The target is thioredoxin from Campylobacter.

Target sequence: MIKKYILLVFAAAMIAGCGNSGFDKHHISLNSPKGVDTHYFPEGRRLKTDGKPYMLFFFGTSCGACVAQAPIVNEIYSEFKDKFGVYGIFGPSLGFDKDIDMVRQHHIDYDVISDKVSVDYFSKAVGGVMGVPAIFVFDGEGNLKKRFIGLTPKATLENEIKLVL

Starting minibinder sequence: SRRVIIQKPPKPYYFPYPFYFIYYEGDELLTEDELKELLKEYKDKLGSDGSYIVIEVDDDGNPTYKKKPPSPLFQ

Predicted complex (target, then binder):
Amino acid sequence: MIKKYILLVFAAAMIAGCGNSGFDKHHISLNSPKGVDTHYFPEGRRLKTDGKPYMLFFFGTSCGACVAQAPIVNEIYSEFKDKFGVYGIFGPSLGFDKDIDMVRQHHIDYDVISDKVSVDYFSKAVGGVMGVPAIFVFDGEGNLKKRFIGLTPKATLENEIKLVL
Amino acid sequence: SRRVIIQKPPKPYYFPYPFYFIYYEGDELLTEDELKELLKEYKDKLGSDGSYIVIEVDDDGNPTYKKKPPSPLFQ
């Protein structure tokens, strides 16, 4: 009797308590001491941030198209930051100090996340990243609305952002 | 016609997914599904040496490709 109730309690606790650590995460930002909090809801494949619509911008090293994309994303951030989140997902990490140097050298103002655990989390949440640069636009409820694979013009991004504001 | 440039990085960055550098000549993008179909056909043409392929898709949807040597513009 007691062993049976203990197993049921552990199973219930594991379902209710343990399931949230892989879904709710705090990510270290290279640009902000606040960091970024996310909530992943697997049933709807929703990835929610602070409740604003937002983009994930995946980029990497030795990627000329990513170098061309990053300043475009910085302009988007500057224009929409009060209403729209911008989060860079940089991989693979060069090491924390070198990742910070990369962000400074390129004058990136938006949050950039580069630790392997977080990069893997975001990659899985969007169903995998086949190539970079890649931009994923979400509404305020965390629904993925649009995927852009490859270097994308500013006007194309702006048109999609306006649809989710 | 649409022209896409695909380059293989020197090593995989993202586990477990394939990973490519994607450029377009012009403002006409391909969808993710179109890119997946092209990569099924042309991924074996890609080396890790900085070379790239240029794929042109004509108005009938027929792809052709050319392999190009490494370029400073794509590094």

Every verdict on binding here is computed from predicted structures, not measured.

What does glutamine do in place of the binder's Tyr23, a strand residue that rests against the target's Gly64 and Ala65 and hydrogen-bonds to their backbone?

Result: Computed binding goes up, and this mutant becomes the running best. Gln23 contacts target Ala65 and Leu151, while binder Phe15 gains target Val119. The tyrosine's hydrogen bonds appear dispensable, and a slimmer side chain may let the binder settle better.

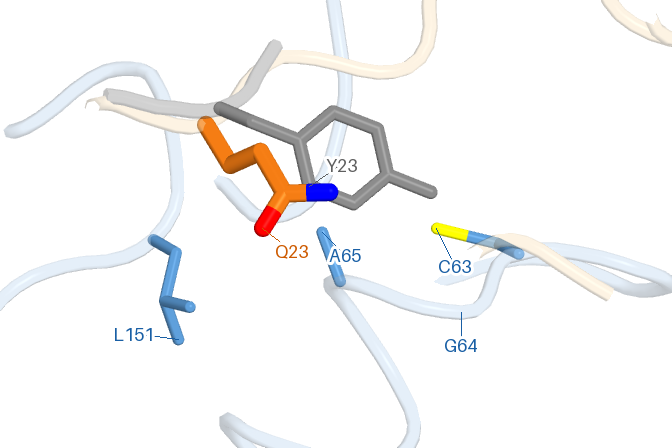
Glutamine (orange) in place of Tyr23 (gray), with target Gly64, Ala65 and Leu151 (blue). Throughout, dashed lines are the polar contacts of just the one model drawn; only those that persist from model to model count as bonds in the text.

What about tyrosine in place of binder Phe19, a loop residue lying against target Val132?

Result: The mutation is predicted to be tolerated, leaving binding about level, and is not kept. Tyr19 still meets Val132, suggesting that either ring serves. Binder Phe74 gains target Gly64 and Ala65, while binder Gln23 loses Ala65.

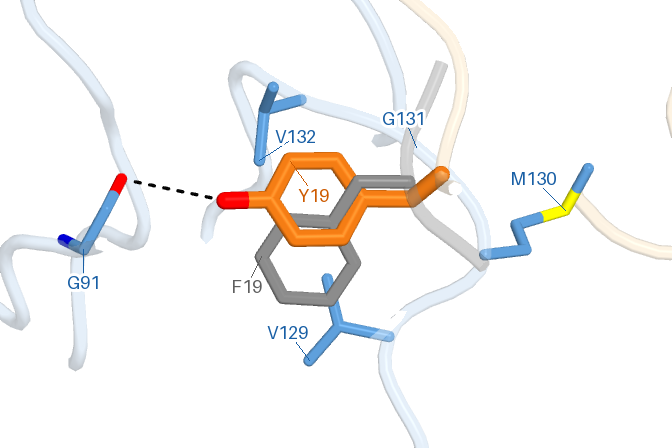
Tyrosine in place of Phe19, with target Met130 and Val132.

The binder's helical Glu32 touches target Met130 and Ile149 and forms a salt bridge with Arg147. How does leucine fare in its place?

Result: Computed binding goes down sharply, and no reliable bound arrangement emerges. Leucine cannot pair with arginine's positive charge, which probably explains the loss.

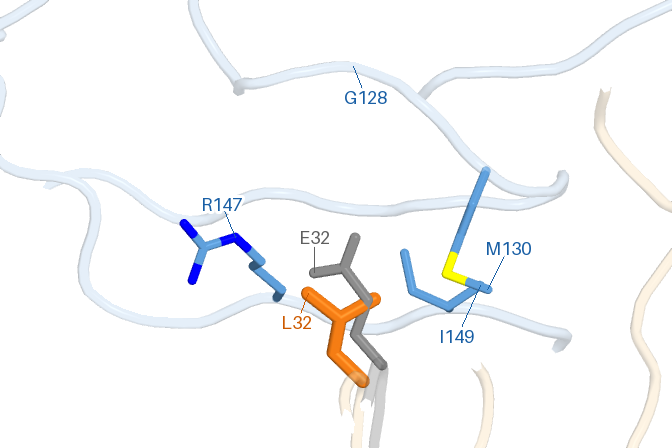
Leucine in place of Glu32, with target Met130, Arg147 and Ile149.

What follows from tyrosine in place of binder Phe21, a strand residue nestled against target Ser62, Cys63 and Val132?

Result: This is predicted to be damaging. Tyr21 keeps the same partners, but binder Phe15 loses target Gly91. The added hydroxyl may shift the fit, though the contacts give no clear cause.

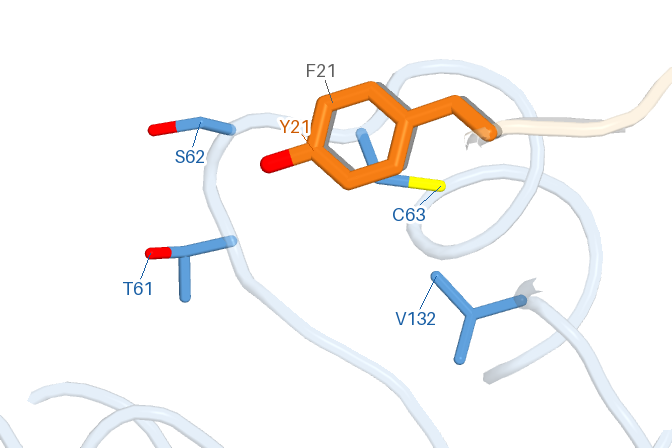
Tyrosine in place of Phe21, with target Ser62, Cys63 and Val132.

Binder Tyr17, in a loop, touches target Ser123 and Gly128. Binder Ile22, in the strand, touches target Ile149 and Gly150 and shares backbone hydrogen bonds with Val132 and Leu151. What happens with glutamate in place of Tyr17, arginine in place of Phe21 and phenylalanine in place of Ile22?

Result: The combination is predicted to be severely damaging, leaving the binder's placement uncertain. A charge at the largely nonpolar Phe21 site may contribute.

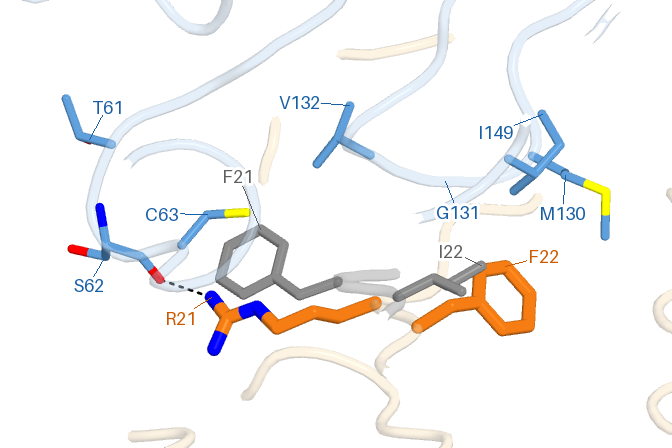
Phenylalanine in place of Ile22 and arginine in place of Phe21, with target Cys63, Val132 and Ile149.

Binder Phe15 contacts target Gly91, Pro92 and Val119, and binder Tyr20, in the same loop, pairs its backbone with target Met130 and Val132. The binder strand's Tyr24 lies on target Ile149 and Gly150, hydrogen-bonding to the former's backbone. What of leucine in place of Phe15, serine in place of Tyr20 and tryptophan in place of Tyr24?

Result: Computed binding goes far down, with no dependable model of the complex. Disturbed aromatic packing is plausible, but no single mutation can be blamed.

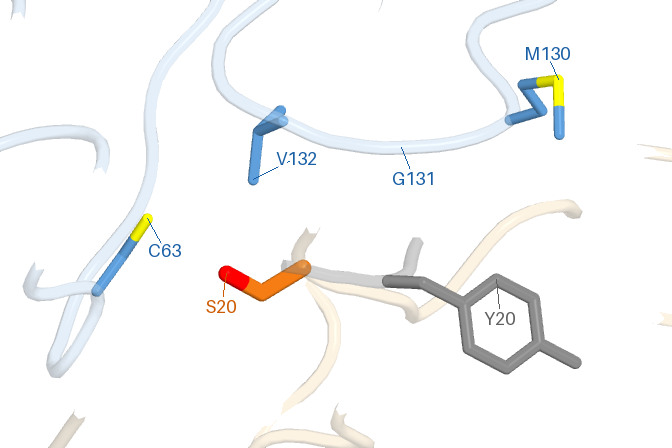
Serine in place of Tyr20, overlaid on the earlier design's pose, with target Met130 and Val132.

What does phenylalanine in place of binder Ile22 do alone, where the backbone pairs with target Val132 and Leu151?

Result: Computed binding goes down. Phe22 contacts target Met130, Gly131 and Ile149 and keeps the Val132 hydrogen bond, but loses the Leu151 bond. The bulkier ring may pry the backbones apart.

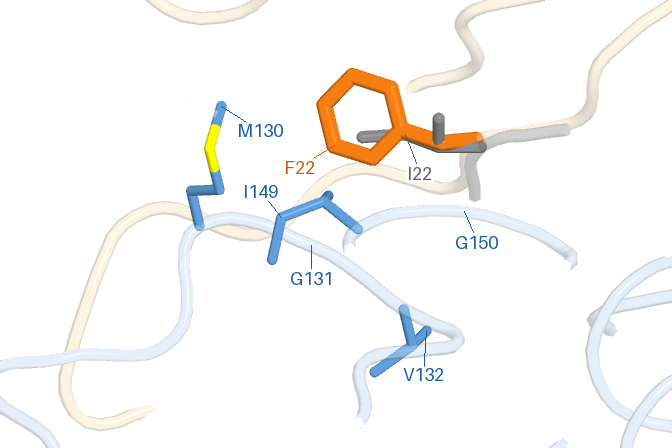
Phenylalanine in place of Ile22, with target Met130, Val132 and Ile149.

Binder Pro16, in the loop, grazes target Asp120. What happens with arginine in its place, plus valine in place of both Phe21 (by target Cys63) and Glu32 (paired with target Arg147)?

Result: Together they are predicted to be damaging, and the binder cannot be placed with confidence. Losing the ring and the salt bridge could both matter.

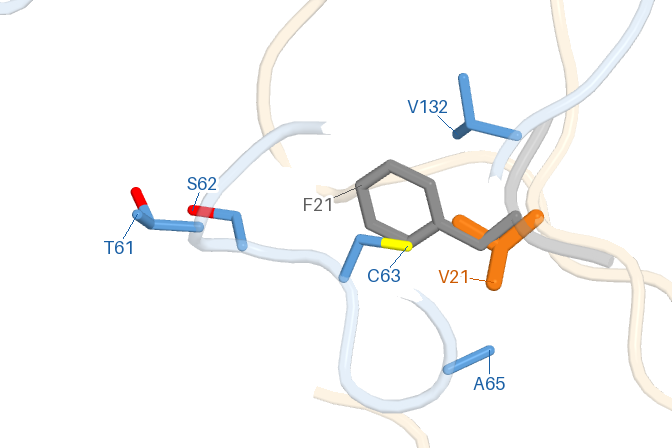
Valine in place of Phe21, with target Ser62, Cys63 and Val132.

Along the binder's strand, what about tyrosine in place of Phe21, phenylalanine in place of Ile22 (both at target Val132) and tyrosine in place of Gln23 (at target Ala65 and Leu151)?

Result: Computed binding goes down steeply, and the new contacts are uncertain. Each residue is also disfavored individually, so the added bulk may crowd the strand.

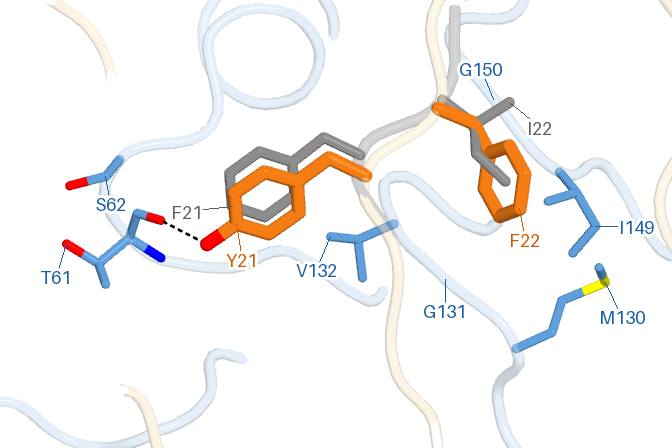
Phenylalanine in place of Ile22 and tyrosine in place of Phe21, with target Ser62, Val132 and Ile149.

How does the binder fare with glutamate in place of Tyr17 (by target Ser123 and Gly128), phenylalanine in place of the backbone-paired Ile22, and leucine in place of Phe74, a tail residue brushing target Gly64?

Result: The set is predicted to be damaging. Glu17 only skims target Gly128 and Val129, Leu74 still brushes Gly64, and binder Phe15 gains target Phe58. Phe22 again lacks the hydrogen bond to target Leu151, a possible contributor.

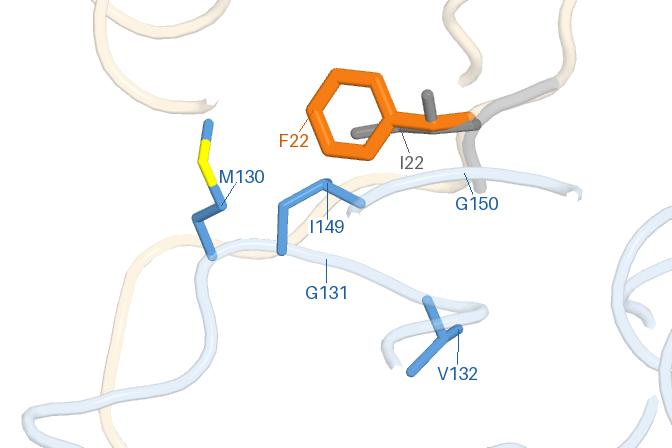
Phenylalanine in place of Ile22, with target Met130, Gly131 and Val132.

What comes of leucine in place of binder Ile22 (on target Ile149 and Gly150), serine in place of helical Leu39 (grazing target Met130) and methionine in place of Phe74 (grazing target Gly64)?

Result: Computed binding goes down heavily, and no convincing complex is modelled. Altered branching in the strand or a more polar helix might be responsible.

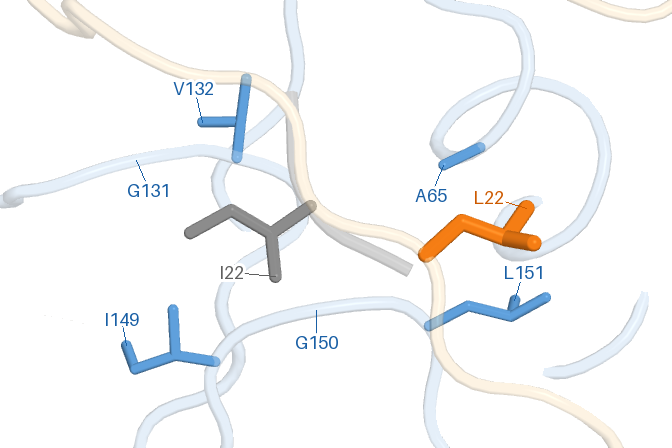
Leucine in place of Ile22, with target Val132, Ile149 and Leu151.

The binder's helical Leu35 sits against target Met130 and Ile149. What of aspartate in its place, with tyrosine in place of Phe15 (by target Val119) and valine in place of Phe74 (near target Gly64)?

Result: These mutations are predicted to be very damaging, with the bound geometry unresolved. Burying aspartate's charge against nonpolar side chains is one likely cost.

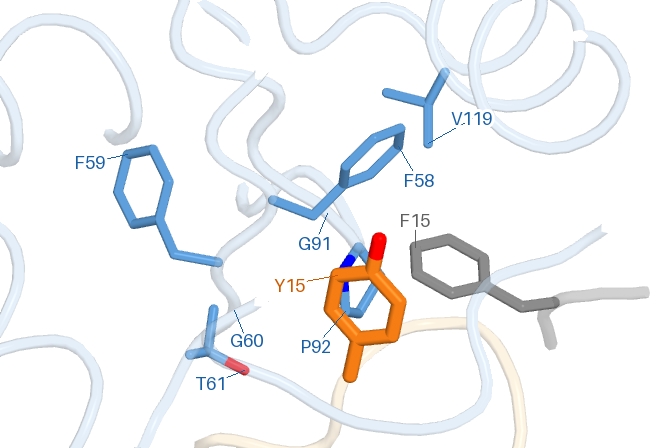
Tyrosine in place of Phe15, overlaid on the earlier design's pose, with target Gly91, Pro92 and Val119.

Binder loop residues Pro10 and Tyr14 lightly touch target Ser62 and Lys116, respectively. What happens with valine in place of Pro10, aspartate in place of Tyr14 and serine in place of Tyr24, which hydrogen-bonds to target Ile149?

Result: Computed binding goes down greatly, leaving no trustworthy contacts to inspect. Among other possibilities, serine may be too short to stand in for Tyr24.

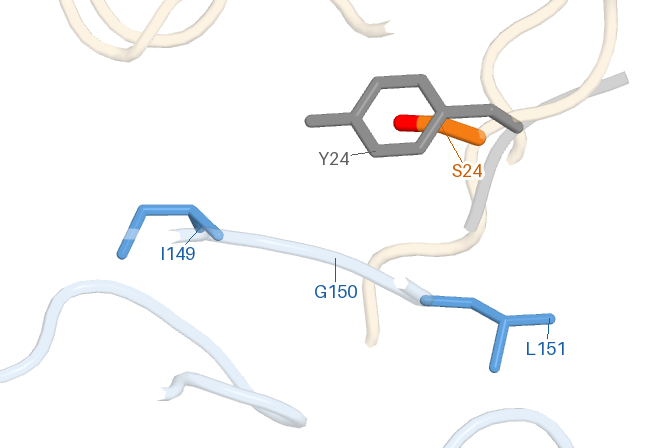
Serine in place of Tyr24, with target Ile149, Gly150 and Leu151.

Binder Glu32 and Leu35 both touch target Met130 and Ile149. What about arginine in place of Glu32 and asparagine in place of Leu35, with phenylalanine in place of Tyr17 (by target Ser123)?

Result: The trio is predicted to be strongly damaging, and the binder's position is doubtful. Arg32 may repel target Arg147, and asparagine probably suits the oily patch poorly.

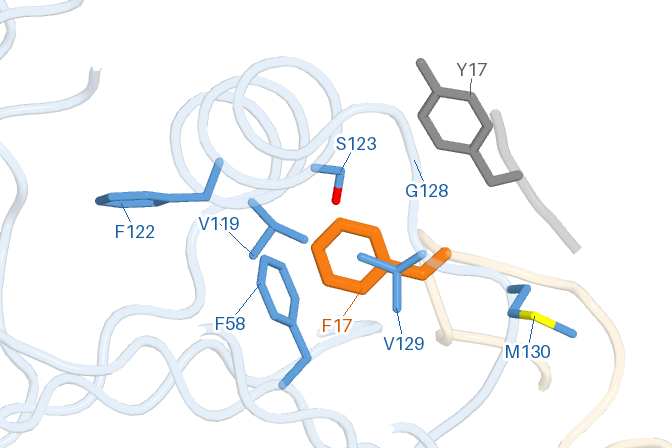
Phenylalanine in place of Tyr17, overlaid on the earlier design's pose, with target Ser123 and Gly128.

What follows from phenylalanine in place of binder Tyr14 (near target Lys116), isoleucine in place of Tyr17 (on target Ser123 and Gly128) and alanine in place of Leu35 (on target Met130 and Ile149)?

Result: Computed binding goes down sharply, without a credible docked structure. Alanine may leave a gap in the nonpolar packing, though the loop mutations could matter too.

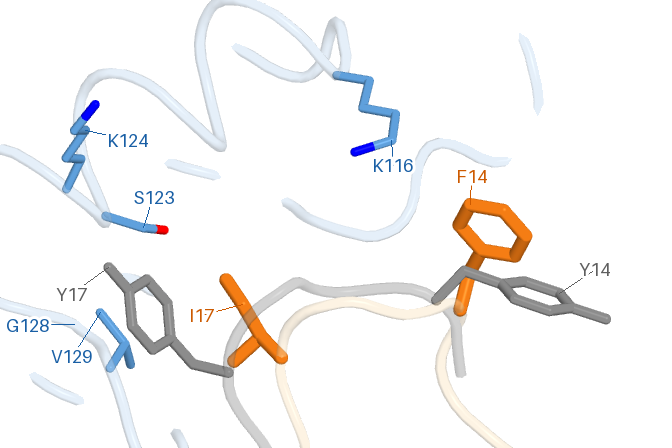
Isoleucine in place of Tyr17 and phenylalanine in place of Tyr14, with target Lys116, Ser123 and Gly128.

In the binder's loop, what about glutamate in place of Lys11 (no steady target partner), histidine in place of Pro16 (grazing target Asp120) and tyrosine in place of Phe19 (on target Val132)?

Result: The combination is predicted to be highly advantageous, and the mutant becomes the running best. Glu11 meets target Pro92, His16 meets target Ser123 and Lys124, and Tyr19 adds target Met130. Binder Tyr14 gains target Gly91 and Lys116, and binder Phe15 gains target Phe58. The loop seems to settle closer, perhaps freed from proline's rigidity. Tyr19 alone made little difference, so the gain probably needs at least one of the other mutations.

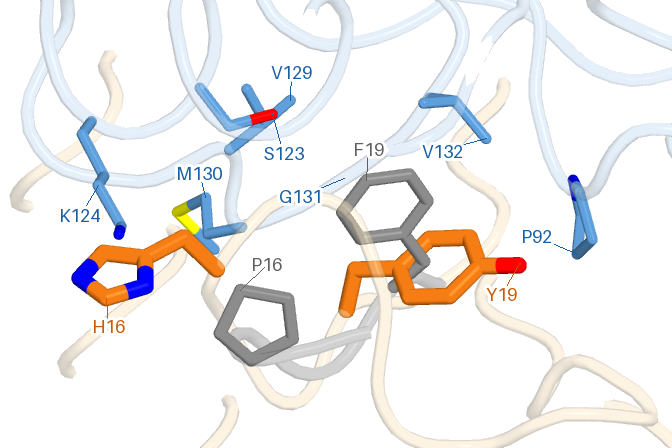
Tyrosine in place of Phe19 and histidine in place of Pro16, with target Ser123, Lys124, Met130 and Val132.

Binder Gly26 and Phe74, in loops, and Lys66, in another strand, now lack steady target contacts. What happens with asparagine in place of Gly26, glutamate in place of Lys66 and leucine in place of Phe74?

Result: Computed binding goes up, making this the running best. Leu74 brushes target Gly64, while Asn26 and Glu66 find no lasting target partner. Binder Asp27 gains target Pro153, and binder Ile22 trades target Ile149 for Gly131. The benefit may be indirect, as these contacts do not clearly explain it.

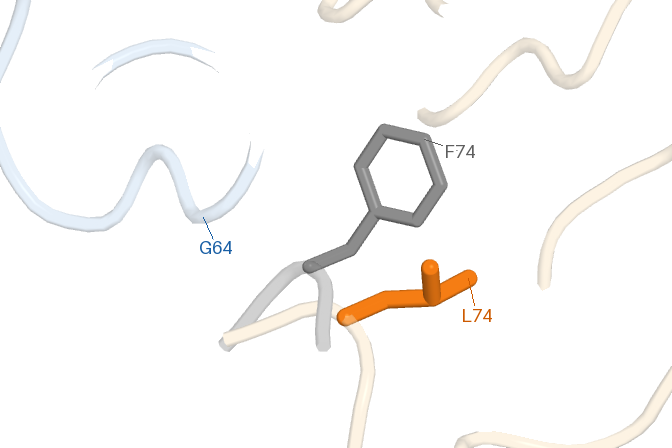
Leucine in place of Phe74, with target Gly64.

The best design overall carries Glu11, His16, Tyr19, Gln23, Asn26, Glu66 and Leu74. Its interface is confidently modelled, and its computed binding is far above that of the start.

Final sequence: SRRVIIQKPPEPYYFHYPYYFIQYENDELLTEDELKELLKEYKDKLGSDGSYIVIEVDDDGNPTYEKKPPSPLLQ

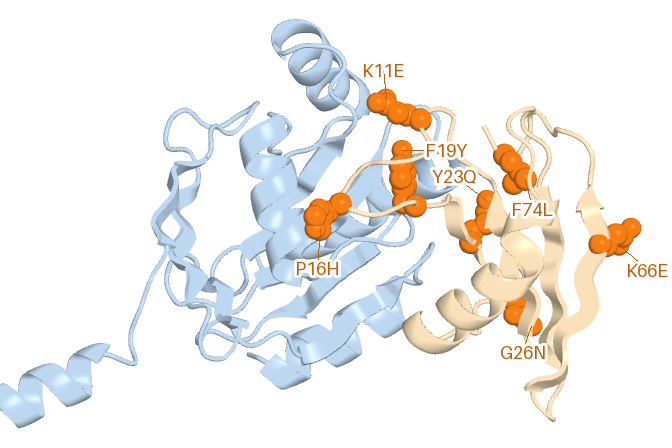
The final complex, with the target pale blue, the binder pale orange and side chains that differ from the start as orange spheres.

The predictions favor a binder whose backbone at positions 20 and 22 pairs with target Met130, Val132 and Leu151. Along that stretch they prefer phenylalanine to tyrosine at 21, isoleucine to phenylalanine at 22, and glutamine to tyrosine at 23. In the helix they favor glutamate at 32, facing target Arg147.

Less directly, combined mutations point to a nonpolar leucine at 35 against target Met130 and Ile149, and a tyrosine at 24 reaching the Ile149 backbone. They also support a ring-rich binder loop (Tyr14, Phe15, His16, Tyr17 and Tyr19) spread across target Pro92, Val119, Ser123 and Met130. The predictions argue against extra bulk at binder positions 21 to 23, against removing the salt bridge and, more tentatively, against small or polar replacements for Phe21, Tyr24 and Leu35.